# A minibinder interface on ribosomal protein uL16A

The binder covered a broad surface of large ribosomal subunit protein uL16A, made up of β-strands, adjoining loops and a helix near the C-terminus. All structures and changes in binding described here were computed rather than measured.

Target sequence: MARRPARCYRYCKNKPYPKSRYNRAVPDSKIRIFDLGRKRAGVDEFPLCIHLVSNEYEQITSEALEAARICANKYLVKIGGKDSFHLRVRAHPFHVVRINKMLSCAGADRLQTGMRHAFGKPNGLVARVNIGQILMSVRTKDSSRATAIEALRRCQYKFPGQQRIIVSKKWGFSQYARDEYIEKRSRGEIIPDGCYAKFLNKRGSLQEKLDLFPEASFNLA

Starting binder, 65 residues: EEEFSEEDIYFNTLYSSVRQANPEKEISREEFRRLLRRKGFSALDFAQFDFSREDARRLFRYLQQ

The predicted pose of the binder on its target:
């Protein structure tokens, strides 16, 4: 199917424009699955965390995100198998891009006079990404470090700008540095919570987090 | 040639999600940090979550209260 090249929508020229009751007939996102692999693996199973981080202020199409997801998943599955990793796409294509469709039967000069001010119709979805924003993350075993780096390196070809691959100092997708996690885990101060960890000494803000994001707190099998 | 700190990476990820979900609000990074601090959060408190558009909208409404 022919579609406008992604380069037409690479730069953030407009304010954010999401799907709404005022912005209907938006095409479906190409990417609909954001977590792949053994996503229910416990927090202790996958200590290594590696991020693909954007070095550009740009827009990334839902098609590019899907292509990168497929690319990384295929490589990770090929080398380590489908249960050897947890891949997460963290960029979400909420911004609606537009197109002015012009009739080809009239000269561009005459049509553009009348169409120069036309508000275009929805033509797709893109993620607006900032410099230093995570695009994709992988958690896996430490022995698979080189495999995860290569999977994310291959994803760089699916995106228009420059990205960096960063090996996290944190344990998996948790908020804890690896040394801190090991120490607190051995002392019983934190416990597994699905693919995440929680601190047993709760503060009031934790309950507010749980109320805001109920699914994220209880991803246990 | 400073590298990204991990806190900044998580902050920029969270900020981007909130900005895209709330297009009418032209909130700066500095103001967004202030809203987080006012409620006793850092961006790391949300490191484990993946935000849907609705979750990002809900978070922003909460931070503004």
């Amino acid at each position: 199917m022919a579609r406008r090249p992604a380069r037409c929508y690479r730069y953030c020229k407009n304010k954010p424009y999401p799907k709404s009751r005022y912005n209907r007939a938006v095409p479906d996102s190409k990417i609909r699955i954001f977590d792949l692999g053994r996503k229910r693996a416990g927090v202790d199973e996958f200590p290594l965390c590696i991020h693909l981080v954007s070095n550009e202020y740009e827009q990334i199409t839902s098609e590019a995100l899907e292509a990168a997801r497929i690319c990384a998943n295929k490589y990770l599955v090929k080398i380590g198998g489908k249960d050897s990793f947890h891949l997460r796409v963290r960029a979400h294509p909420f911004h609606v891009v537009r197109i002015n469709k012009m009739l080809s039967c009239a000269g561009a000069d005459r049509l553009q006079t009348g169409m120069r001010h036309a508000f275009g119709k929805p033509n797709g979805l893109v993620a607006r990404v900032n410099i230093g924003q995570i695009l994709m993350s992988v958690r896996t075993k430490d022995s698979s470090r080189a495999t995860a780096i290569e999977a994310l390196r291959r994803c760089q070809y699916k995106f228009p700008g420059q990205q960096r691959i960063i090996v996290s100092k944190k344990w998996g997708f948790s908020q804890y540095a690896r040394d801190e996690y090991i120490e607190k885990r051995s002392r019983g101060e934190i416990i597994p919570d699905g693919c995440y960890a929680k601190f047993l000494n709760k503060r009031g803000s934790l309950q507010e987090k749980l109320d805001l994001f109920p699914e994220a707190s209880f991803n246990l099998a | 040639e400073e590298e990204f700190s991990e806190e900044d990476i998580y902050f920029n990820t969270l900020y981007s999600s909130v900005r895209q979900a709330n297009p009418e609000k032209e909130i700066s990074r500095e103001e967004f940090r202030r809203l987080l601090r006012r409620k006793g959060f850092s961006a790391l408190d949300f490191a484990q979550f993946d935000f849907s558009r609705e979750d990002a909208r809900r978070l922003f409404r909460y931070l503004q209260q």

Each trial introduced mutations into the best design so far, the incumbent, and was compared with it. Mutated residues always belong to the binder, and their contact partners to the target.

## Helices 1, 3 and 4 of the binder

Trial 1 made Ile9Leu/Leu44Phe. Ile9 had rested against target Val53 and Ile134, while Leu44 had only grazed Gln175. After these mutations, predicted affinity was much higher, and both were carried forward. Leu9 added Gly132 to its partners, and Phe44 lay against Ser174 and Gln175. Fuller packing probably helped, although neither mutation was tested alone.

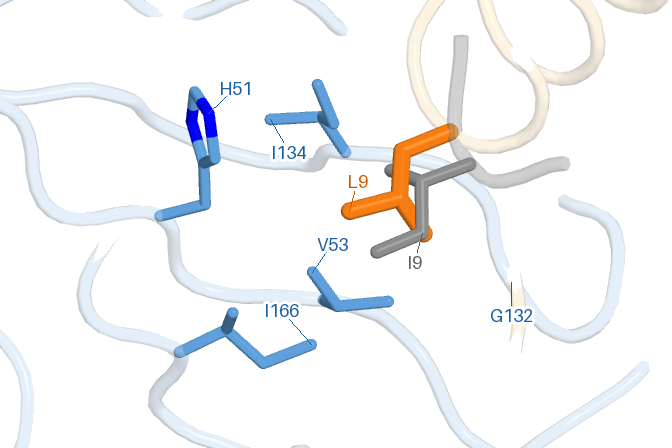
Ile9Leu (old side chain gray, new orange) beside target Val53, Gly132 and Ile134 (blue). In every panel, a dashed line is a polar contact in that particular model; the text follows the consensus of the predictions, so the two can differ.

Trial 2, Tyr62Ser, removed a ring that lay on target Leu212 and hydrogen-bonded to Glu208. The predicted effect on affinity was strongly detrimental. Serine scarcely reached Leu212, suggesting that a large side chain was needed to span the gap to the target helix.

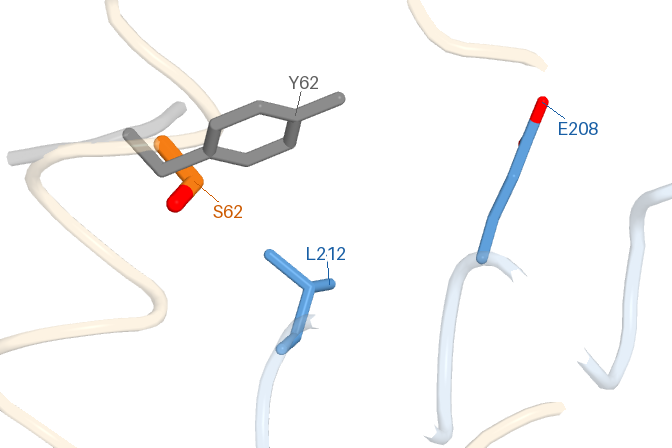
Tyr62Ser with target Glu208 and Leu212.

Trial 3 combined Arg19Glu/Gln48Ser/Arg53Pro/Asp55Glu. Arg19 had brushed target Pro16, Gln48 had contacted Arg88 and Tyr196, Arg53 had met Lys19 and Phe94, and Asp55 had touched Phe213. This set greatly worsened modelled binding. Hydrogen bonds to Arg88 and the Lys19 backbone disappeared, as did packing between position 55 and Phe213; any of these losses could have contributed.

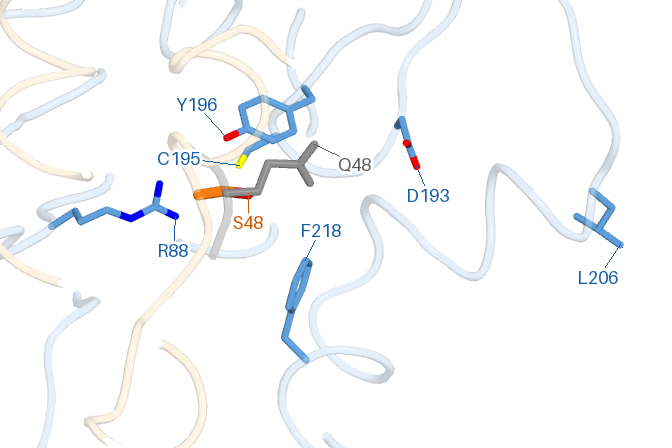
Gln48Ser near target Arg88 and Tyr196.

Trial 4 made Phe4Lys/Thr13His. Phe4 had covered target Ile131 and Gly132; Thr13 had sat against Arg90 and Gln133 and hydrogen-bonded to the Ile134 backbone. Predicted binding fell sharply, and the binder could not be placed reliably. A charge on a nonpolar patch or a ring in threonine's small space might have been responsible.

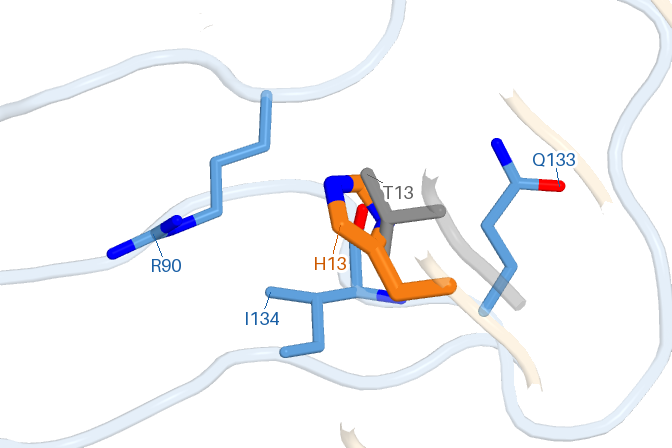
Thr13His with target Arg90, Gln133 and Ile134.

Trial 5 introduced Glu6Asp/Thr13His/Arg19Met/Tyr62Phe. Glu6 had hydrogen-bonded to target Ser168 and the Lys169 backbone, and the other residues had the partners described above. Afterwards, computed affinity was much lower, with no dependable bound arrangement. Thr13His was again a suspect, but aspartate's shorter reach and the missing tyrosine hydroxyl were also plausible causes.

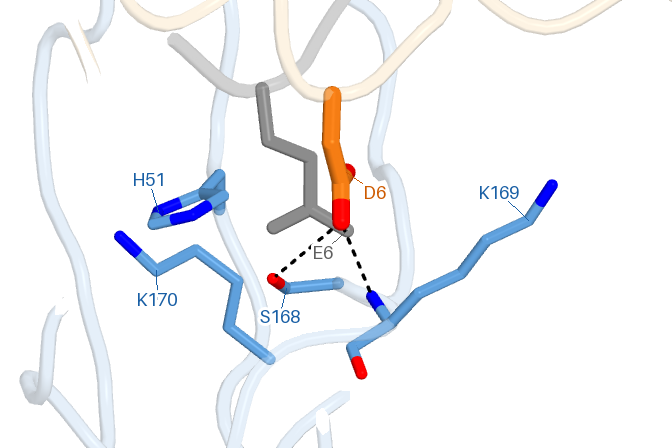
Glu6Asp beside target Ser168, Lys169 and Lys170.

## The target's strands and neighboring loops

Trial 6 paired Asn12Ser/Gln48Asp. Asn12 had hydrogen-bonded to the backbone of target Gly132, and Gln48 had leaned on Tyr196. The expected effect on affinity was very unfavorable. Asp48 formed a salt bridge with Arg88, but Ser12 lost the Gly132 bond, so the new charge pair apparently did not offset the costs.

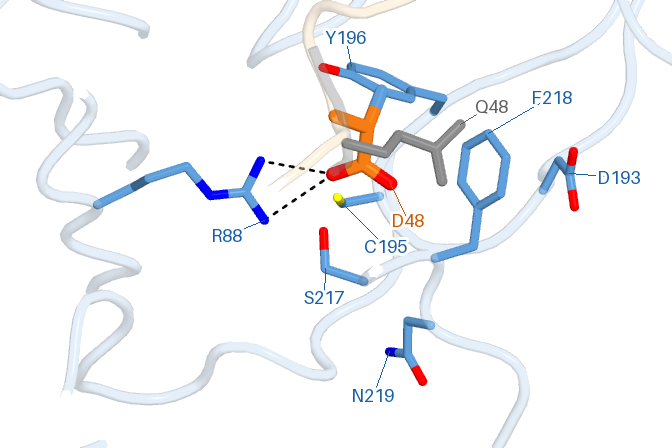
Gln48Asp among target Arg88, Asp193, Cys195 and Tyr196.

Trial 7 made Leu9Phe/Gln20Glu. Leu9 had nestled against target Val53, Gly132 and Ile134; Gln20 had touched Phe94 and Ala127 and hydrogen-bonded to the Arg128 backbone. The pair severely weakened predicted binding and left the binder's placement uncertain. Phenylalanine may have been too bulky, and glutamate lacks the amide that donates hydrogen bonds to backbone carbonyls.

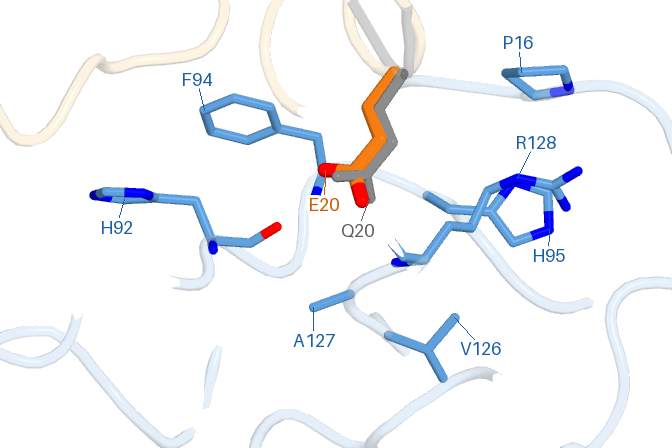
Gln20Glu, laid onto the earlier design's pose, near target Phe94, Ala127 and Arg128.

Trial 8, Gln20Ser/Asp50Tyr, changed the same glutamine along with Asp50, which had hydrogen-bonded to target His92 close to the like charge of Asp35. Modelled binding went down. Tyr50 lay against Phe34 and His92, while Ser20 kept only Phe94, perhaps being too short to reach Arg128.

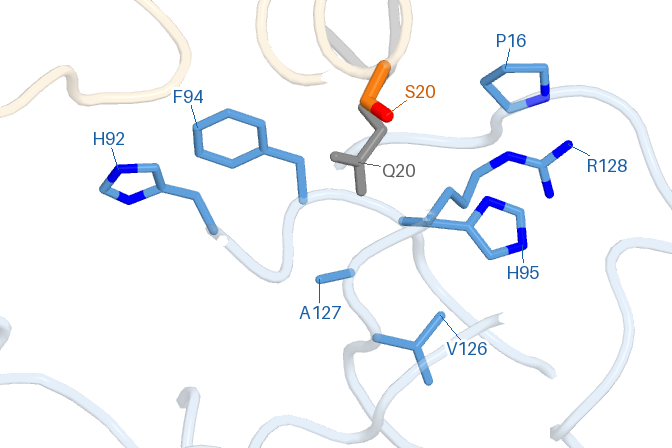
Gln20Ser with target Phe94, Ala127 and Arg128.

Trial 9, Asn12Ile, replaced the amide beside target Gly132 and Gln133. After this mutation, predicted affinity was about the same, and the incumbent was retained. Isoleucine touched both residues without the backbone hydrogen bond, suggesting that the bond was dispensable when packing was preserved.

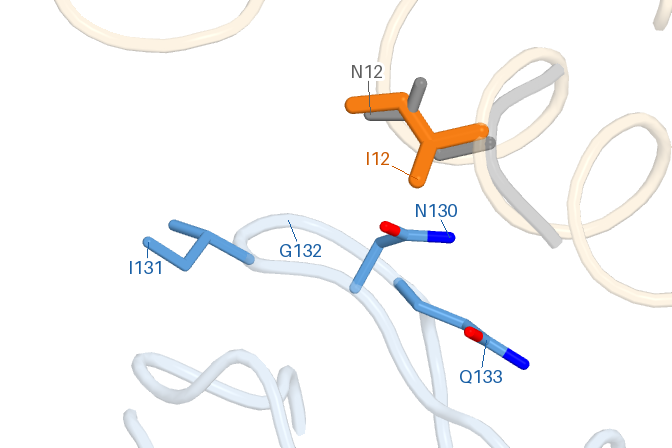
Asn12Ile beside target Gly132 and Gln133.

## The target's C-terminal helix and outlying contacts

Trial 10, Leu59Phe, enlarged a residue resting on target Phe213. The computed effect on affinity was detrimental. The new ring made only glancing contact with Phe213, so leucine's shape probably fitted better.

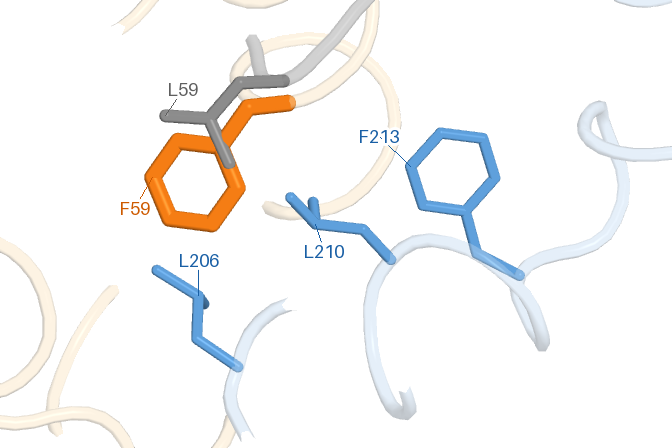
Leu59Phe near target Leu206, Leu210 and Phe213.

Trial 11 combined Ser17Tyr/Asp45Ile/Phe49Val/Ser52Ile. Both serines had skimmed target Phe94, Asp45 had formed a salt bridge with Lys209, and Phe49 had contacted Lys209 and Phe218. The combination made predicted binding far worse. Tyr17 engaged Arg90, His92 and Phe94, but Ile45 and Val49 had no lasting partners, a loss that likely outweighed the gain.

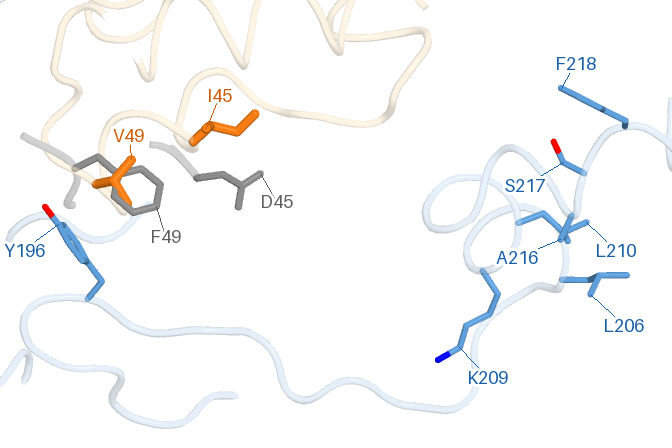
Phe49Val and Asp45Ile with target Leu206, Lys209 and Phe218.

Trial 12 made Glu6Lys/Arg58Trp. Glu6 had held the target loop from Ser168 to Lys170, and Arg58 had lain on Phe213. Expected binding dropped steeply, and no trustworthy complex emerged. Lys6 may have been repelled by the loop's lysines, though the bulky tryptophan could also have interfered.

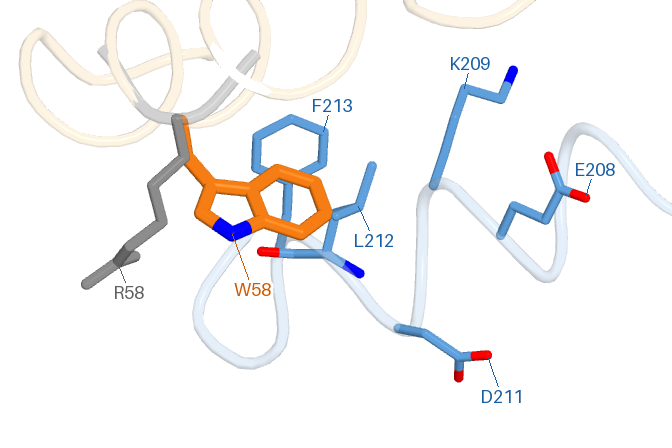
Arg58Trp, laid onto the earlier design's pose, near target Leu212 and Phe213.

## The binder loop between helices 3 and 4

Trial 13 introduced Gln20Phe/Arg29Glu/Gln48Asp/Arg57Gln. Gln20 had bonded to target Arg128, Arg29 to Asn130 and the Gln48 backbone to Arg88; Arg57 had no regular partner. Afterwards, modelled affinity was far lower. Asp48 again paired with Arg88, but positions 20 and 29 lost their hydrogen bonds, which plausibly contributed.

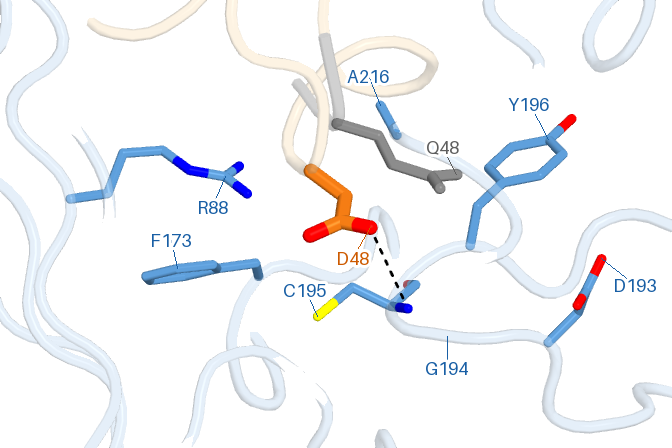
Gln48Asp with target Arg88, Asp193 and Tyr196.

Trial 14, Asp50Asn, neutralized the residue that bonded to target His92 near Asp35. The predicted effect on affinity was beneficial, and this design became the incumbent. Asn50 kept the His92 bond, added one to Asp35 and settled against Arg88 and His92. An amide of similar size had probably turned repulsion into attraction.

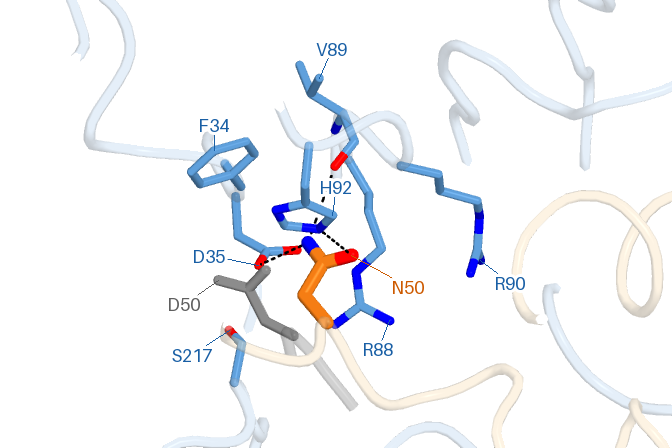
Asp50Asn among target Asp35, Arg88 and His92.

Trial 15 made Gln48Ile/Phe49Trp/Arg53Tyr/Arg57Trp. Gln48 had touched target Tyr196, Phe49 had met Leu206, Lys209 and Ala216, Arg53 had bonded to the Lys19 backbone, and Arg57 had brushed that same loop. These mutations greatly impaired computed binding. Trp49 shifted toward Phe213 and Phe218, Tyr53 lost the Lys19 bond, and Trp57 found no stable partner. Hydrophobic bulk seemed a poor substitute for the original contacts.

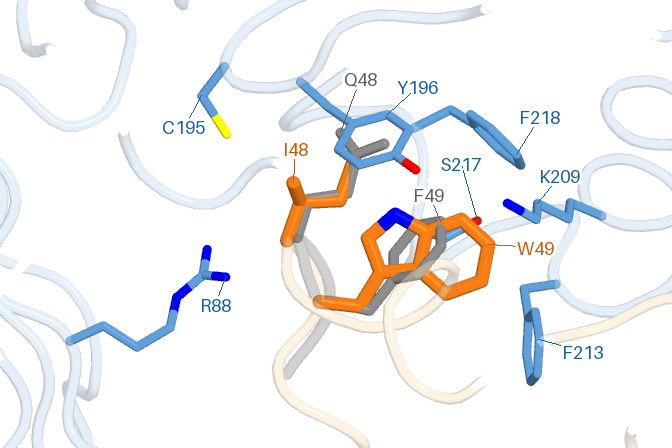
Gln48Ile and Phe49Trp near target Tyr196, Lys209, Phe213 and Phe218.

Trial 16 combined Phe11Leu/Phe46Leu/Gln48Arg/Asp55Ala. Phe11 had lacked a persistent partner, Phe46 had grazed target Phe213, Gln48 had rested on Tyr196, and Asp55 had bonded to the backbone of Glu215 and Ala216, near the glutamate's charge. Predicted binding went up, and all four mutations were kept. Arg48 formed a salt bridge with Asp193, Ala55 lay against Glu215 and Ala216, and neither leucine engaged the target steadily. Better charge matching was a likely explanation, although individual contributions were not separated.

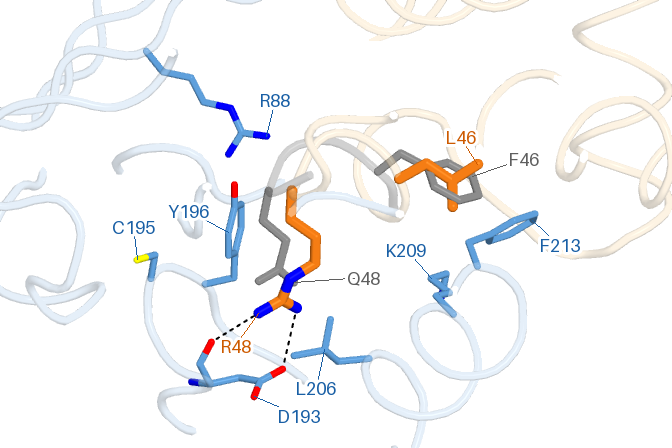
Gln48Arg and Phe46Leu with target Asp193, Tyr196 and Phe213.

Trial 17, Arg48Asp, reversed the charge paired with target Asp193. After this mutation, predicted affinity was lower, and Arg48 was retained. Asp48 bridged to Arg88 instead, while binder residues 48 to 50 lost hydrogen bonds to that arginine. The Asp193 pairing and this network together appeared more valuable than the replacement bridge.

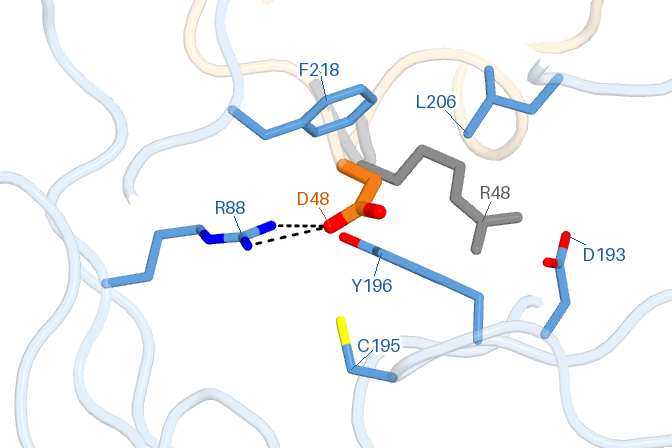
Arg48Asp near target Arg88, Asp193 and Tyr196.

## The whole interface

The best design came from trial 16 and was predicted to bind far better than the start. It carried Ile9Leu/Phe11Leu/Leu44Phe/Phe46Leu/Gln48Arg/Asp50Asn/Asp55Ala.

Final sequence: EEEFSEEDLYLNTLYSSVRQANPEKEISREEFRRLLRRKGFSAFDLARFNFSREAARRLFRYLQQ

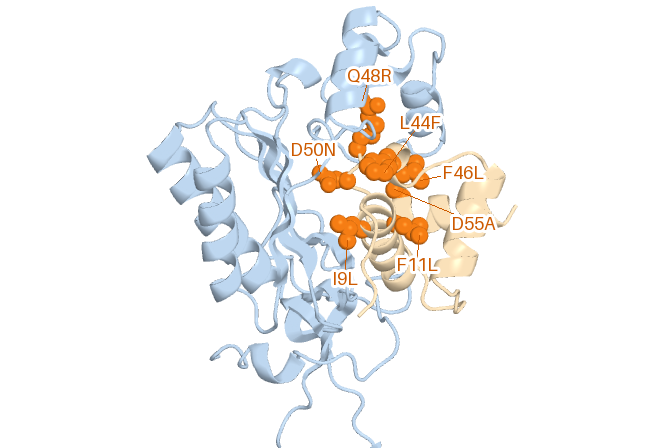
The final complex, with the target pale blue, the binder pale orange and side chains that differ from the start as orange spheres.

The predictions most clearly favored four binder residues tested by single mutations: a neutral amide at 50 beside target Asp35, arginine over aspartate at 48 facing Asp193, leucine over phenylalanine at 59 on Phe213, and tyrosine over serine at 62 on Leu212. Position 12 accepted either asparagine or isoleucine.

Less directly, combined mutations supported nonpolar packing by binder Phe4 and Leu9 around the target's strands, Phe44 on the Ser174 loop and Phe49 on the C-terminal helix. They also favored hydrogen bonds to the target backbone from Glu6, Thr13, Gln20 and Arg53, and a small uncharged residue at 55. The predictions argued against placing like charges together, shortening well-connected polar side chains, and adding aromatic bulk where the fit was already close.